The target was the HMA2 domain-containing protein from Tepidibacter, which may be shown here as a single domain of a longer chain. The binder was a 90-residue minibinder. Every structure described below was a computer model, and the effect of each mutation was judged in silico from how a model scored the interface; nothing was measured.

Target sequence: MFDIVSFAAIHLKKFKVIHKLPGRLRIKVPNMNKVNKDVVSYEKYLTEAINILPGIKDVNYNYISGNILLTYDTKVTCEKQVLVWLDKIWEISIKNRKFIEENAANNMDYVADNIRYQLKKEADNI

Starting design: SDEDLSEEEKEALREEYLSRLRKLNADLEKEKEANQGQLEALDKIYDEIDAAADEAQALIDADKFEALKKLVEATEAGYDESVARIRAAN

Structure prediction before any mutation:
């Protein structure tokens, strides 16, 4: 079963920051506005991954526009760390794509726990 | 009325009104380039379009296409008004 971590691996590399304010990042994810409603069920895993970075407040998806609005606490993190974290999620998704593809259908909890552990280790070093 | 719509008509209305919201988002990208000094006002318009998209999806799910039409028309009018204010402030 294909999941949003694999979707992120395909699409997050090409994201663009289209608008920003302190504590608010609006990013366009290519082809996100062309995904069907079944992909919406995967957003919780991407949201969990993003929220591992301390300071993230909300992650809001708009599949009509293809944009994600990220809000964060400027006292805890900053724009650069948030963007680096998105790149890190992409890197880990790519490294684990085969593992995820082979195991998600039968063992999604195991996949999620493994990926979460890797991401938590990376967040400690960001 | 909404009760008289075929499934084919519902899909056509869904496509029309969602595409009009996508167009507002694309037009705002162009407006942003022209009005870089108005970052907070532009961000508010992005938020308003996102909110309209969320409500539009809920109305589509409920087969409320008359309400969807009214929402999109109101959103387009609000967009024009907001952009006019931004241009006047520059």
């Amino acid at each position: 079963m294909f999941d949003i971590v694999s979707f992120a691996a395909i699409h997050l590399k090409k994201f663009k920051v289209i608008h920003k304010l302190p504590g608010r990042l609006r990013i366009k994810v290519p082809n996100m506005n062309k995904v069907n409603k079944d992909v919406v069920s995967y957003e919780k895993y991407l949201t969990e991954a993003i929220n591992i970075l301390p300071g993230i407040k909300d992650v809001n998806y708009n599949y009509i526009s293809g944009n994600i609005l990220l809000t964060y606490d400027t006292k805890v993190t900053c724009e650069k760390q948030v963007l680096v974290w998105l790149d890190k999620i992409w890197e880990i998704s790519i490294k684990n794509r085969k593992f995820i593809e082979e195991n998600a259908a039968n063992n999604m909890d195991y996949v999620a726990d493994n990926i979460r552990y890797q991401l938590k280790k990376e967040a400690d070093n960001i | 009325s909404d009760e008289d719509l075929s499934e084919e008509e519902k899909e056509a209305l869904r496509e029309e009104y969602l595409s009009r919201l996508r167009k507002l988002n694309a037009d705002l990208e162009k407006e942003k380039e022209a009005n870089q000094g108005q970052l907070e006002a532009l961000d508010k318009i992005y938020d308003e379009i996102d909110a309209a998209a969320d409500e539009a999806q809920a109305l589509i799910d409920a087969d409320k296409f008359e309400a969807l039409k009214k929402l999109v028309e109101a959103t387009e009018a609000g967009y024009d008004e907001s952009v006019a204010r931004i241009r006047a402030a520059n």

Two binder helices faced the target. They covered a group of strands bearing Ile18, His19, Leu21, Arg24, Arg26 and Lys28, together with a neighbouring patch formed by Asn62, Ile64, Ser65 and Asn67. From the first helix, binder Leu18 and Arg22 met target Ile64, Asn25 reached Ser65 and Asn67, and Lys32 lay against Ile18. From the second helix, Leu39 and Leu42 rested on His19, Glu40 lay on Leu21, and Tyr46 spanned Ile18, His19 and Arg26. Three binder acids, Asp43, Asp47 and Asp50, formed salt bridges with the target's arginines, and Asp50 also bonded to Asn62. Ala53 sat against Ile64. The surface was therefore mixed, with basic side chains beside small greasy patches.

### Design 1

The first design carried Leu42→Val + Asp43→Phe, both on the second helix. The pair was predicted to destabilize the complex, and the starting design remained the working design. Leu42 had rested on target His19, while Asp43 touched His19 and Leu21 and paired with Arg24 and Arg26. Neither replacement could be placed with confidence. Phe carries no charge to offer the two arginines, which probably contributed, although the two mutations were not separated.

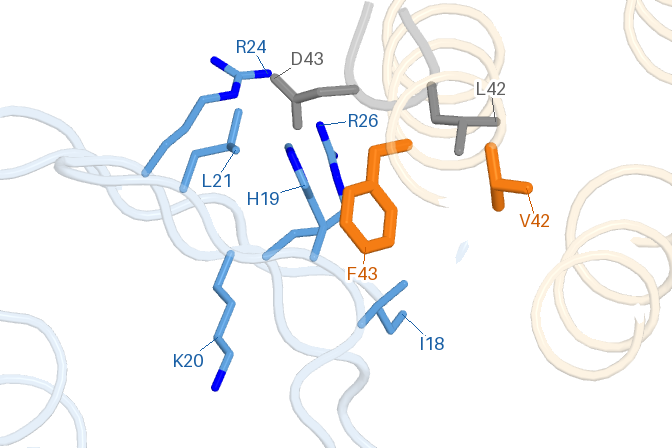
Close-up of Leu42→Val and Asp43→Phe, with the old side chains in gray, the new ones in orange and target residues, including His19, Leu21, Arg24 and Arg26, in blue. These views use one predicted model apiece and draw its polar contacts as dashes; the text goes by what most predictions agree on, which may be fewer bonds.

### Design 2

Asp50→Tyr was tried next, and predicted binding was weaker, so the working design did not change. Asp50, on the second helix, had formed a salt bridge with target Arg26 and had both packed against and hydrogen-bonded to Asn62. The model gave no trustworthy position for Tyr50. A likely reason is the lost negative charge, since tyrosine is neutral and cannot form the salt bridge with Arg26.

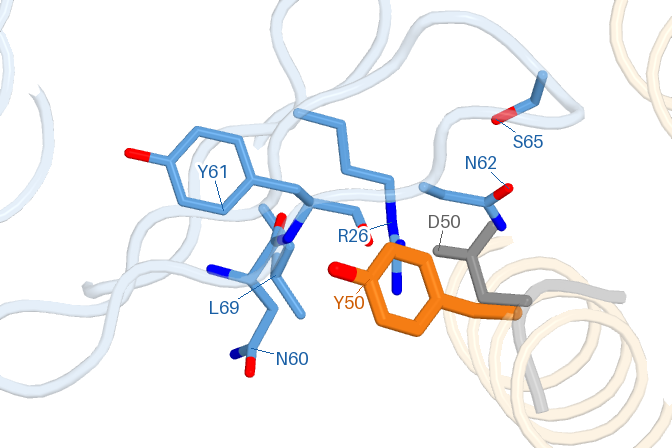
Close-up of Asp50→Tyr, with target residues including Arg26 and Asn62.

### Design 3

With Tyr46→Ser, the modelled interface deteriorated, and the mutation was not kept. Tyr46 had lain across target Ile18, His19 and Arg26, one of the broadest contacts in the design. Serine's position was uncertain in the model. It is much smaller than tyrosine and has no ring, so it probably could not cover the same three residues.

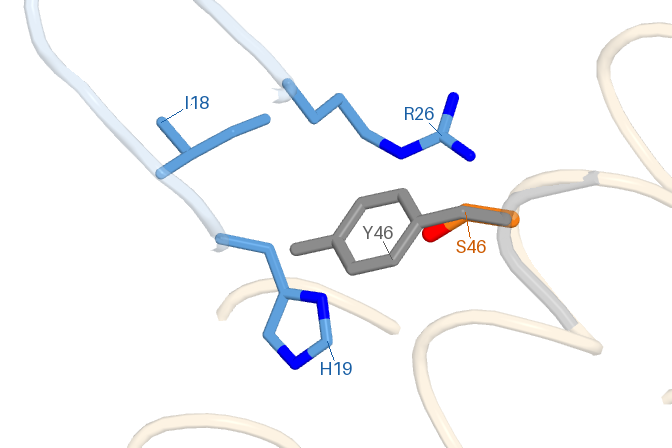
Close-up of Tyr46→Ser, with target residues Ile18, His19 and Arg26.

### Design 4

This design combined Arg22→Ile on the first helix with Leu39→Ile on the second. Predicted affinity stayed about the same, and the working design was retained. Arg22 had packed on target Ile64 and hydrogen-bonded to its backbone; Ile22 kept the packing but not the bond. Ile39 still touched His19, kept its own backbone's hydrogen bond to that residue, and added contact with Leu21. Elsewhere, Asn25 no longer packed on Ser65. The gains and losses may have offset each other, but the pair does not show what either mutation did alone.

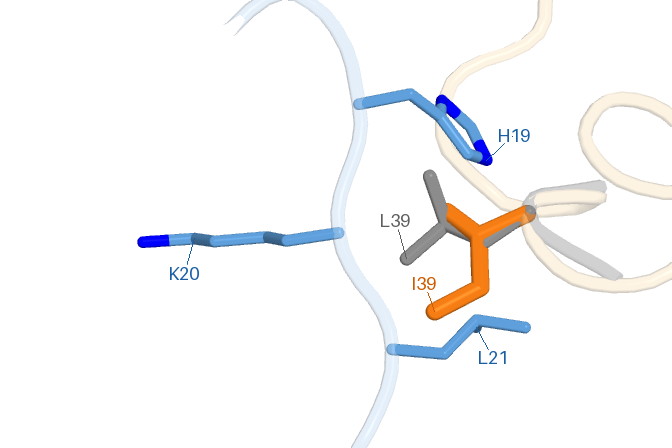
Close-up of Leu39→Ile, with target residues His19, Lys20 and Leu21.

### Design 5

Asp50→Thr returned to the position facing target Arg26 and Asn62. It was predicted to destabilize the complex, so Asp50 stayed. Threonine is polar and far smaller than the tyrosine tried earlier, yet it too lacked a confident placement. What the two replacements share is the absence of a negative charge, which supports the inference that Asp50 mattered largely through its salt bridge with Arg26.

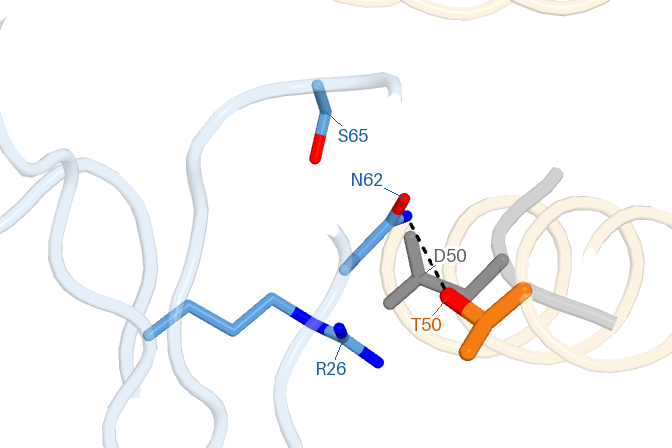
Close-up of Asp50→Thr, with target residues Arg26, Asn62 and Ser65.

### Design 6

Glu29→Asn, on the first helix, left the predicted affinity essentially where it was, and the working design carried on without it. Both the old and the new side chain made only marginal contact with target Ile18. Farther away, binder Asp61 gained a salt bridge with Lys37 while Asp50 lost its hydrogen bond to Asn62. With so little contact at position 29 itself, a small effect is unsurprising.

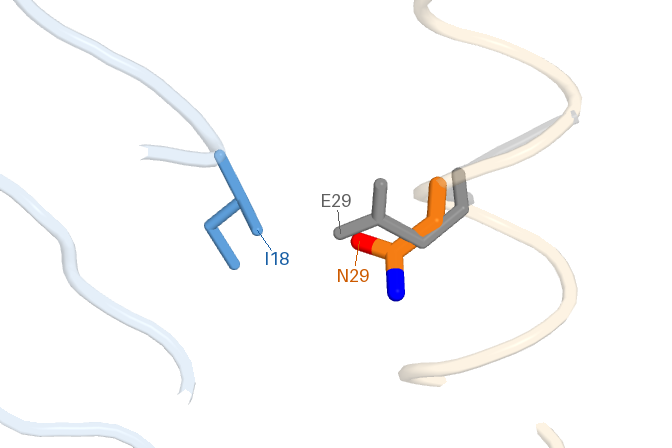
Close-up of Glu29→Asn, with target residue Ile18.

### Design 7

Ala26→Asp placed an acid on the first helix at a site with no steady target contact. No clear change in predicted binding followed, and Ala26 was retained. The new Asp26 did form a salt bridge with target Lys28, as opposite charges would suggest. One added salt bridge was evidently not enough to shift the prediction; such a pair at an exposed edge may gain little, because water already serves both charges well.

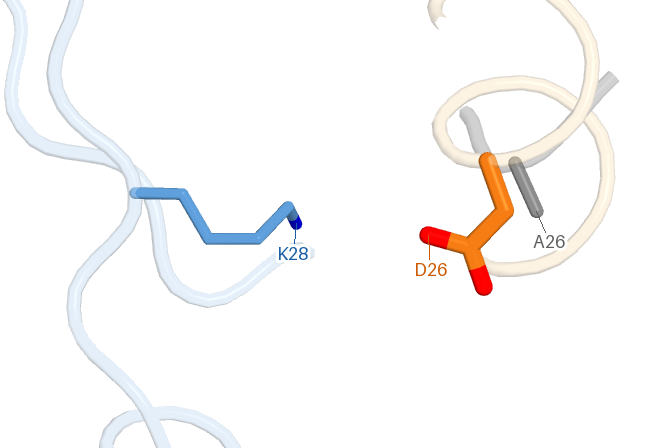
Close-up of Ala26→Asp, with target residue Lys28.

### Design 8

For Gln57→Ser, on the second helix, the modelled interface neither improved nor deteriorated noticeably, and the mutation was set aside. Gln57 had made no steady contact with the target, and Ser57 only grazed Ile64. Exchanging one uncharged polar side chain for a smaller one at the margin probably gave the interface little to respond to.

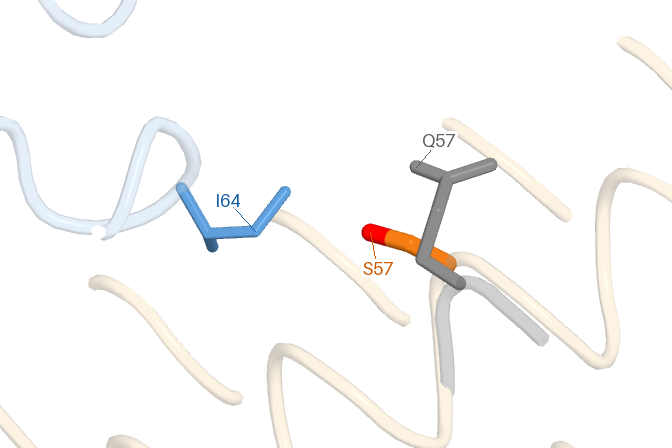
Close-up of Gln57→Ser, with target residue Ile64.

### Design 9

Ala53→Leu enlarged a small side chain on the second helix. Predicted affinity was roughly unchanged, and Ala53 stayed in the working design. Alanine had packed on target Ile64; leucine covered both Ile64 and Asn62, and nearby Asp54 gained a hydrogen bond to Asn62. Against this, Asn25 lost its contacts with Ser65 and Asn67, and Asp50 lost its hydrogen bond to Asn62. The extra greasy contact may have been paid for by these polar losses.

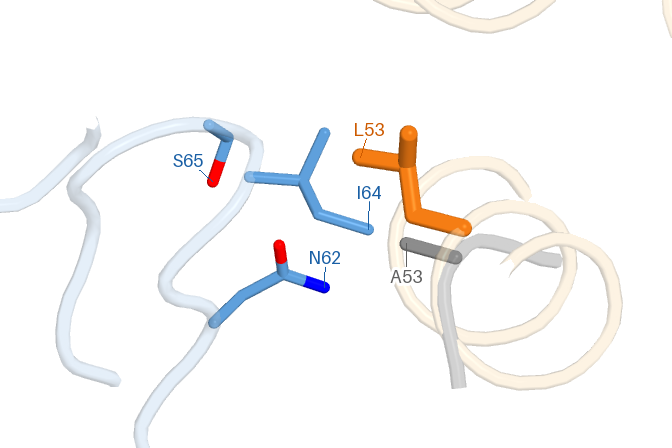
Close-up of Ala53→Leu, with target residues Asn62, Ile64 and Ser65.

### Design 10

Glu40→Gln removed a charge from the second helix while nearly preserving the side chain's size. The prediction barely moved, and Glu40 was kept. Both side chains packed on target Leu21, and no other contact changed. Leu21 offers no charge for Glu40 to pair with, so losing the acid there probably cost little, while glutamine remained just as polar against a greasy neighbour.

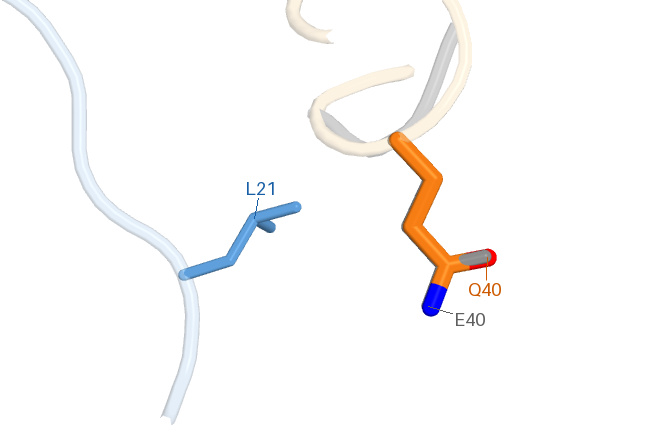
Close-up of Glu40→Gln, with target residue Leu21.

### Design 11

Tyr46→Phe stripped only the hydroxyl group from the tyrosine. Predicted binding was neither clearly stronger nor clearly weaker, and Tyr46 remained. Phe46 still packed on target Ile18, His19 and Arg26, although Asp50 lost its hydrogen bond to Asn62. Set beside the weaker prediction for serine, this suggests that the aromatic ring did most of the work at this position and the hydroxyl rather little.

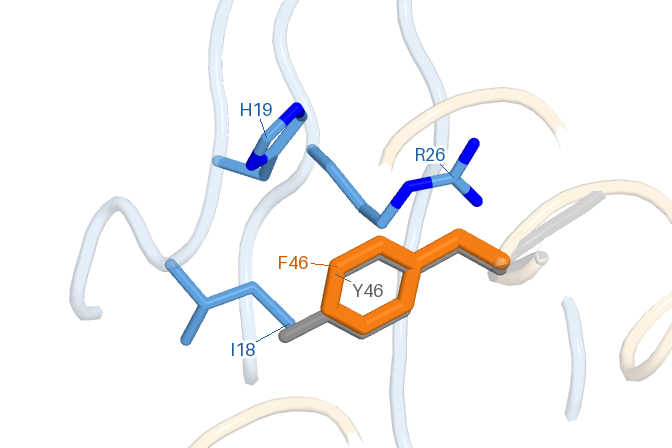
Close-up of Tyr46→Phe, with target residues Ile18, His19 and Arg26.

### Design 12

Ala53→Val, a smaller enlargement than leucine, also gave a predicted affinity close to that of the working design, which was left as it stood. Val53 packed on target Ile64 just as Ala53 had, while Asn25 lost its hydrogen bond to Asn67. Added greasy bulk at position 53 had now been tried in two sizes without a clear predicted gain, perhaps because Ile64 was already covered.

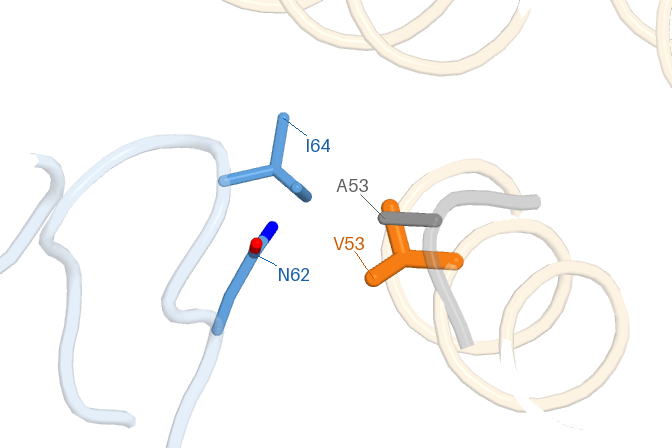
Close-up of Ala53→Val, with target residues Asn62 and Ile64.

### Design 13

Ala53→Ser + Asp63→Ser was predicted to stabilize the complex, and the pair was carried forward as the new working design. Ser53 kept the packing on target Ile64 and added a hydrogen bond to Asn62, though Asp50 no longer packed on Asn62. Position 63, in a loop, had no steady target contact before or after. The new hydrogen bond is a plausible source of the gain, since serine brings a polar group that alanine, valine and leucine lack. Still, the two mutations were never tested apart.

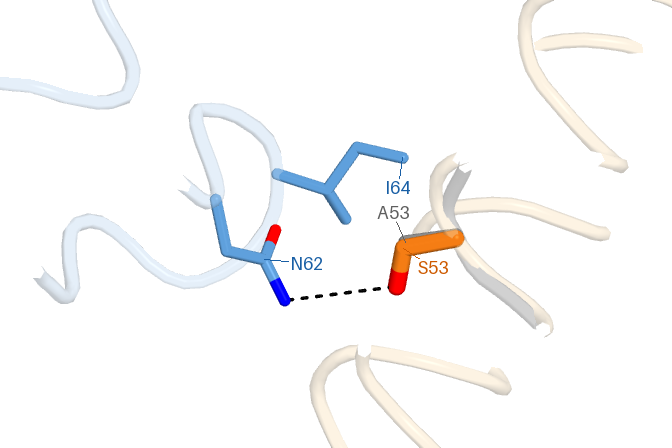
Close-up of Ala53→Ser, with target residues Asn62 and Ile64.

### Design 14

Leu39→Trp + Asp47→Val changed two contact positions on the second helix. Predicted affinity fell sharply, and both mutations were dropped. Leu39 had packed on target His19, with its backbone hydrogen-bonded to the same residue, and Asp47 had formed salt bridges with Arg24 and Arg26. The model was not confident where either new side chain lay. Valine cannot replace the lost charge, and tryptophan is much bulkier than leucine; either could have contributed, and the pair leaves their shares unresolved.

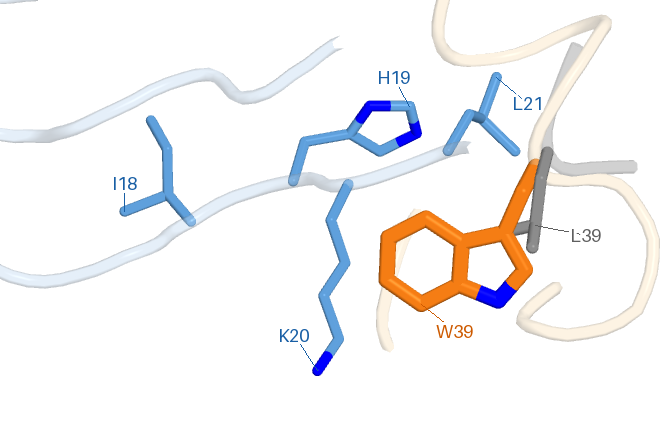
Close-up of Leu39→Trp, with target residues Ile18, His19, Lys20 and Leu21.

### Design 15

Tyr46→Ile was predicted to destabilize the complex by a large margin, and Tyr46 was retained. Isoleucine is greasy and fairly large, yet it had no confident placement where tyrosine had covered target Ile18, His19 and Arg26. Together with the tolerated phenylalanine and the poorer serine, this points to a flat aromatic ring, rather than greasiness alone, as the feature suited to this site.

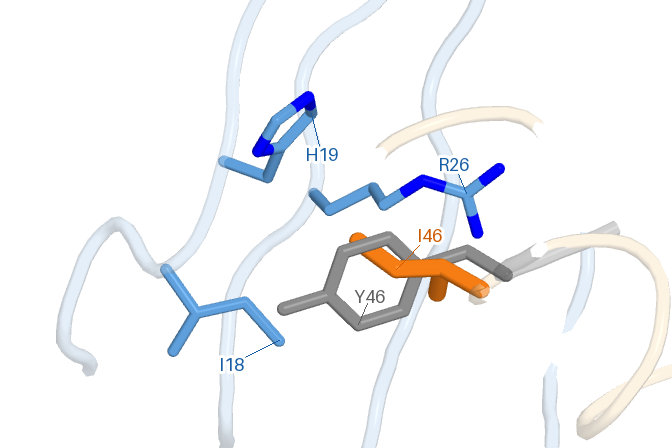
Close-up of Tyr46→Ile, with target residues Ile18, His19 and Arg26.

### Design 16

With Glu40→Val, the modelled interface improved, and valine joined the working design. Position 40 packed on target Leu21 both before and after, so the contact list alone does not account for the gain. The character of the contact did change: a charged side chain gave way to a nonpolar one against a nonpolar residue. Glutamine, which was neutral but still polar, had brought no such benefit, which fits that reading.

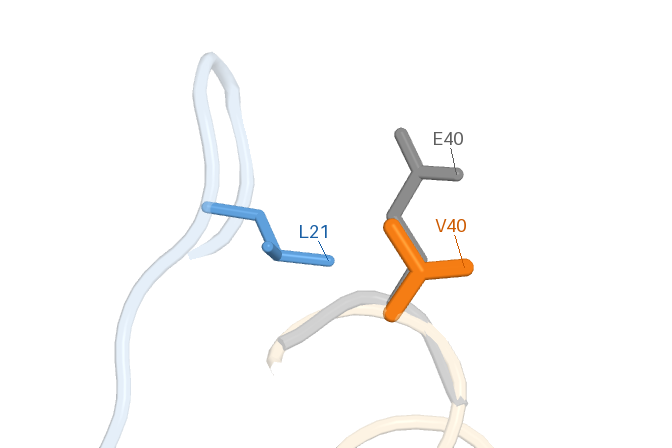
Close-up of Glu40→Val, with target residue Leu21.

### Design 17

Lys32→Asp reversed a charge near the end of the first helix. Predicted binding was much stronger, and the mutation became part of the working design. Lys32 had packed on target Ile18 and His19 and hydrogen-bonded to the backbone of Ile18. Asp32 packed on His19 alone and hydrogen-bonded to it. Glu29 gained a hydrogen bond to Asn67, and the backbone of Asp43 gained one to Arg26, while Asn25 lost its bond to Asn67. An acid probably suits this lysine- and arginine-rich face better than another base.

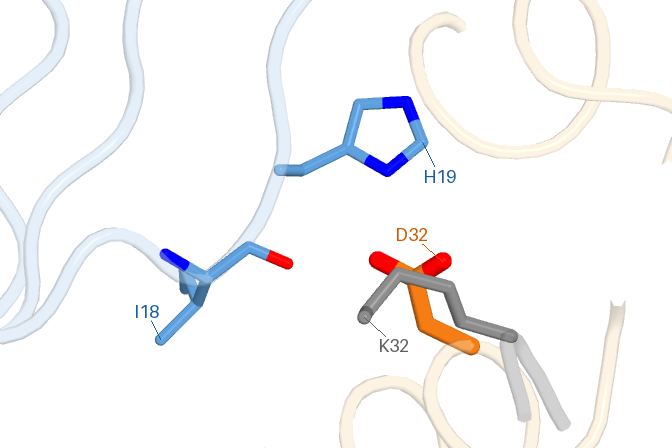
Close-up of Lys32→Asp, with target residues Ile18 and His19.

### Design 18

Asp32→Trp + Ile49→Asn produced a large predicted loss of affinity, so Asp32 and Ile49 stayed. Trp32 actually touched more of the target, packing on Ile18 and His19 and keeping a hydrogen bond to His19. Position 49 made only slight contact with Asn62 in either form. Elsewhere, Glu29 lost its bond to Asn67, Leu42 its packing on His19, and the backbone of Asp43 its bond to Arg26. Losing the acid at position 32 may have hurt, but the mutations were paired, and the contacts do not fully explain so large a drop.

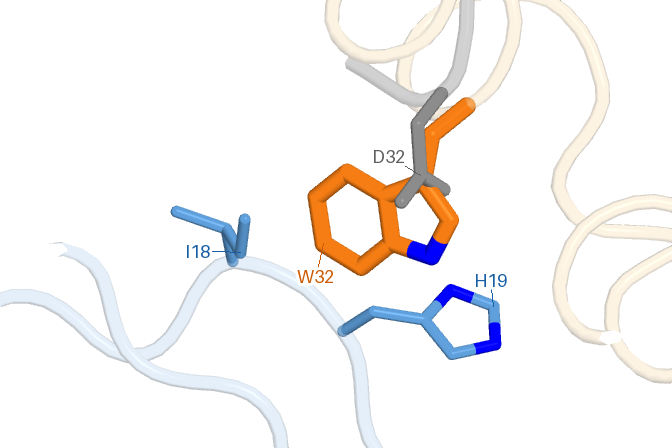
Close-up of Asp32→Trp, with target residues Ile18 and His19.

### Design 19

Leu39→Val + Asp47→Glu shortened one side chain and lengthened another. Predicted binding was weaker, and neither mutation was adopted. Val39 only skimmed target His19 and lost its backbone hydrogen bond there, while Glu47 kept the salt bridge with Arg24 but not the one with Arg26. New hydrogen bonds from Asn25 to Asn67 and from the backbone of Gly37 to His19 and Lys20 did not make up the difference. The smaller valine may have covered His19 less well, though the pair cannot apportion the loss.

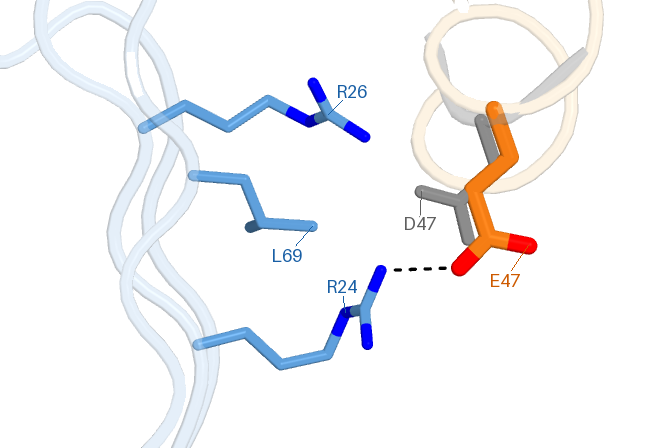
Close-up of Asp47→Glu, with target residues Arg24, Arg26 and Leu69.

### The final design

The best design overall was the one reached with Lys32→Asp. It differed from the start by Lys32→Asp, Glu40→Val, Ala53→Ser and Asp63→Ser, and its predicted binding was far stronger than that of the starting design.

Final design: SDEDLSEEEKEALREEYLSRLRKLNADLEKEDEANQGQLVALDKIYDEIDAASDEAQALIDASKFEALKKLVEATEAGYDESVARIRAAN

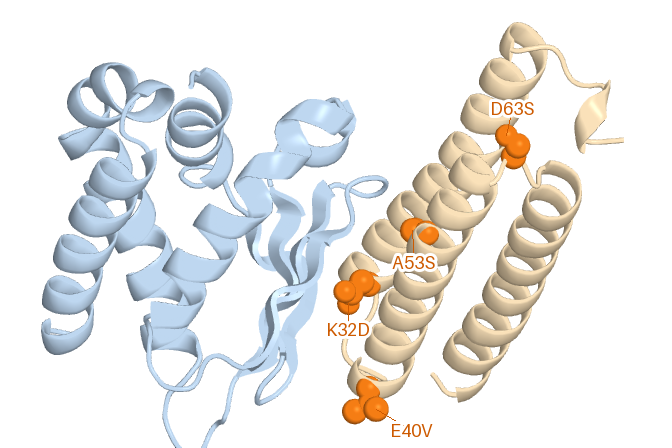
The whole final complex, with the target in pale blue, the binder in pale orange and the side chains that differ from the start shown as orange spheres.

### What this target wants from a binder

The predictions favored acids facing the target's basic strands. Asp50, which met Arg26 and Asn62, had the clearest support, since both neutral replacements were predicted to weaken binding. Asp43 and Asp47 paired with Arg24 and Arg26 in the final model, and changes at either accompanied poorer predictions, but always alongside a second mutation. At position 32, aspartate was strongly favored over lysine. An added acid was no guarantee of a gain, however, as Ala26→Asp showed.

Position 46 called for an aromatic ring over Ile18, His19 and Arg26: tyrosine and phenylalanine were predicted to serve about equally, whereas serine and isoleucine were not. Against Leu21, position 40 favored a small nonpolar side chain, valine, over glutamate or glutamine. At position 53, serine could pack on Ile64 and bond to Asn62, and it appeared in a favorable pair, while extra greasy bulk brought no clear benefit.

Leu39 was best left alone on present evidence. Isoleucine was tolerated there in one pair, while tryptophan and valine appeared in pairs with poorer predictions. Leu18 and Asn25 also met the target in the final model but were never varied, so their importance remains open. Overall, the predictions advise against giving up acids opposite Arg24 and Arg26, removing the ring at position 46, or judging a mutation by its number of contacts alone.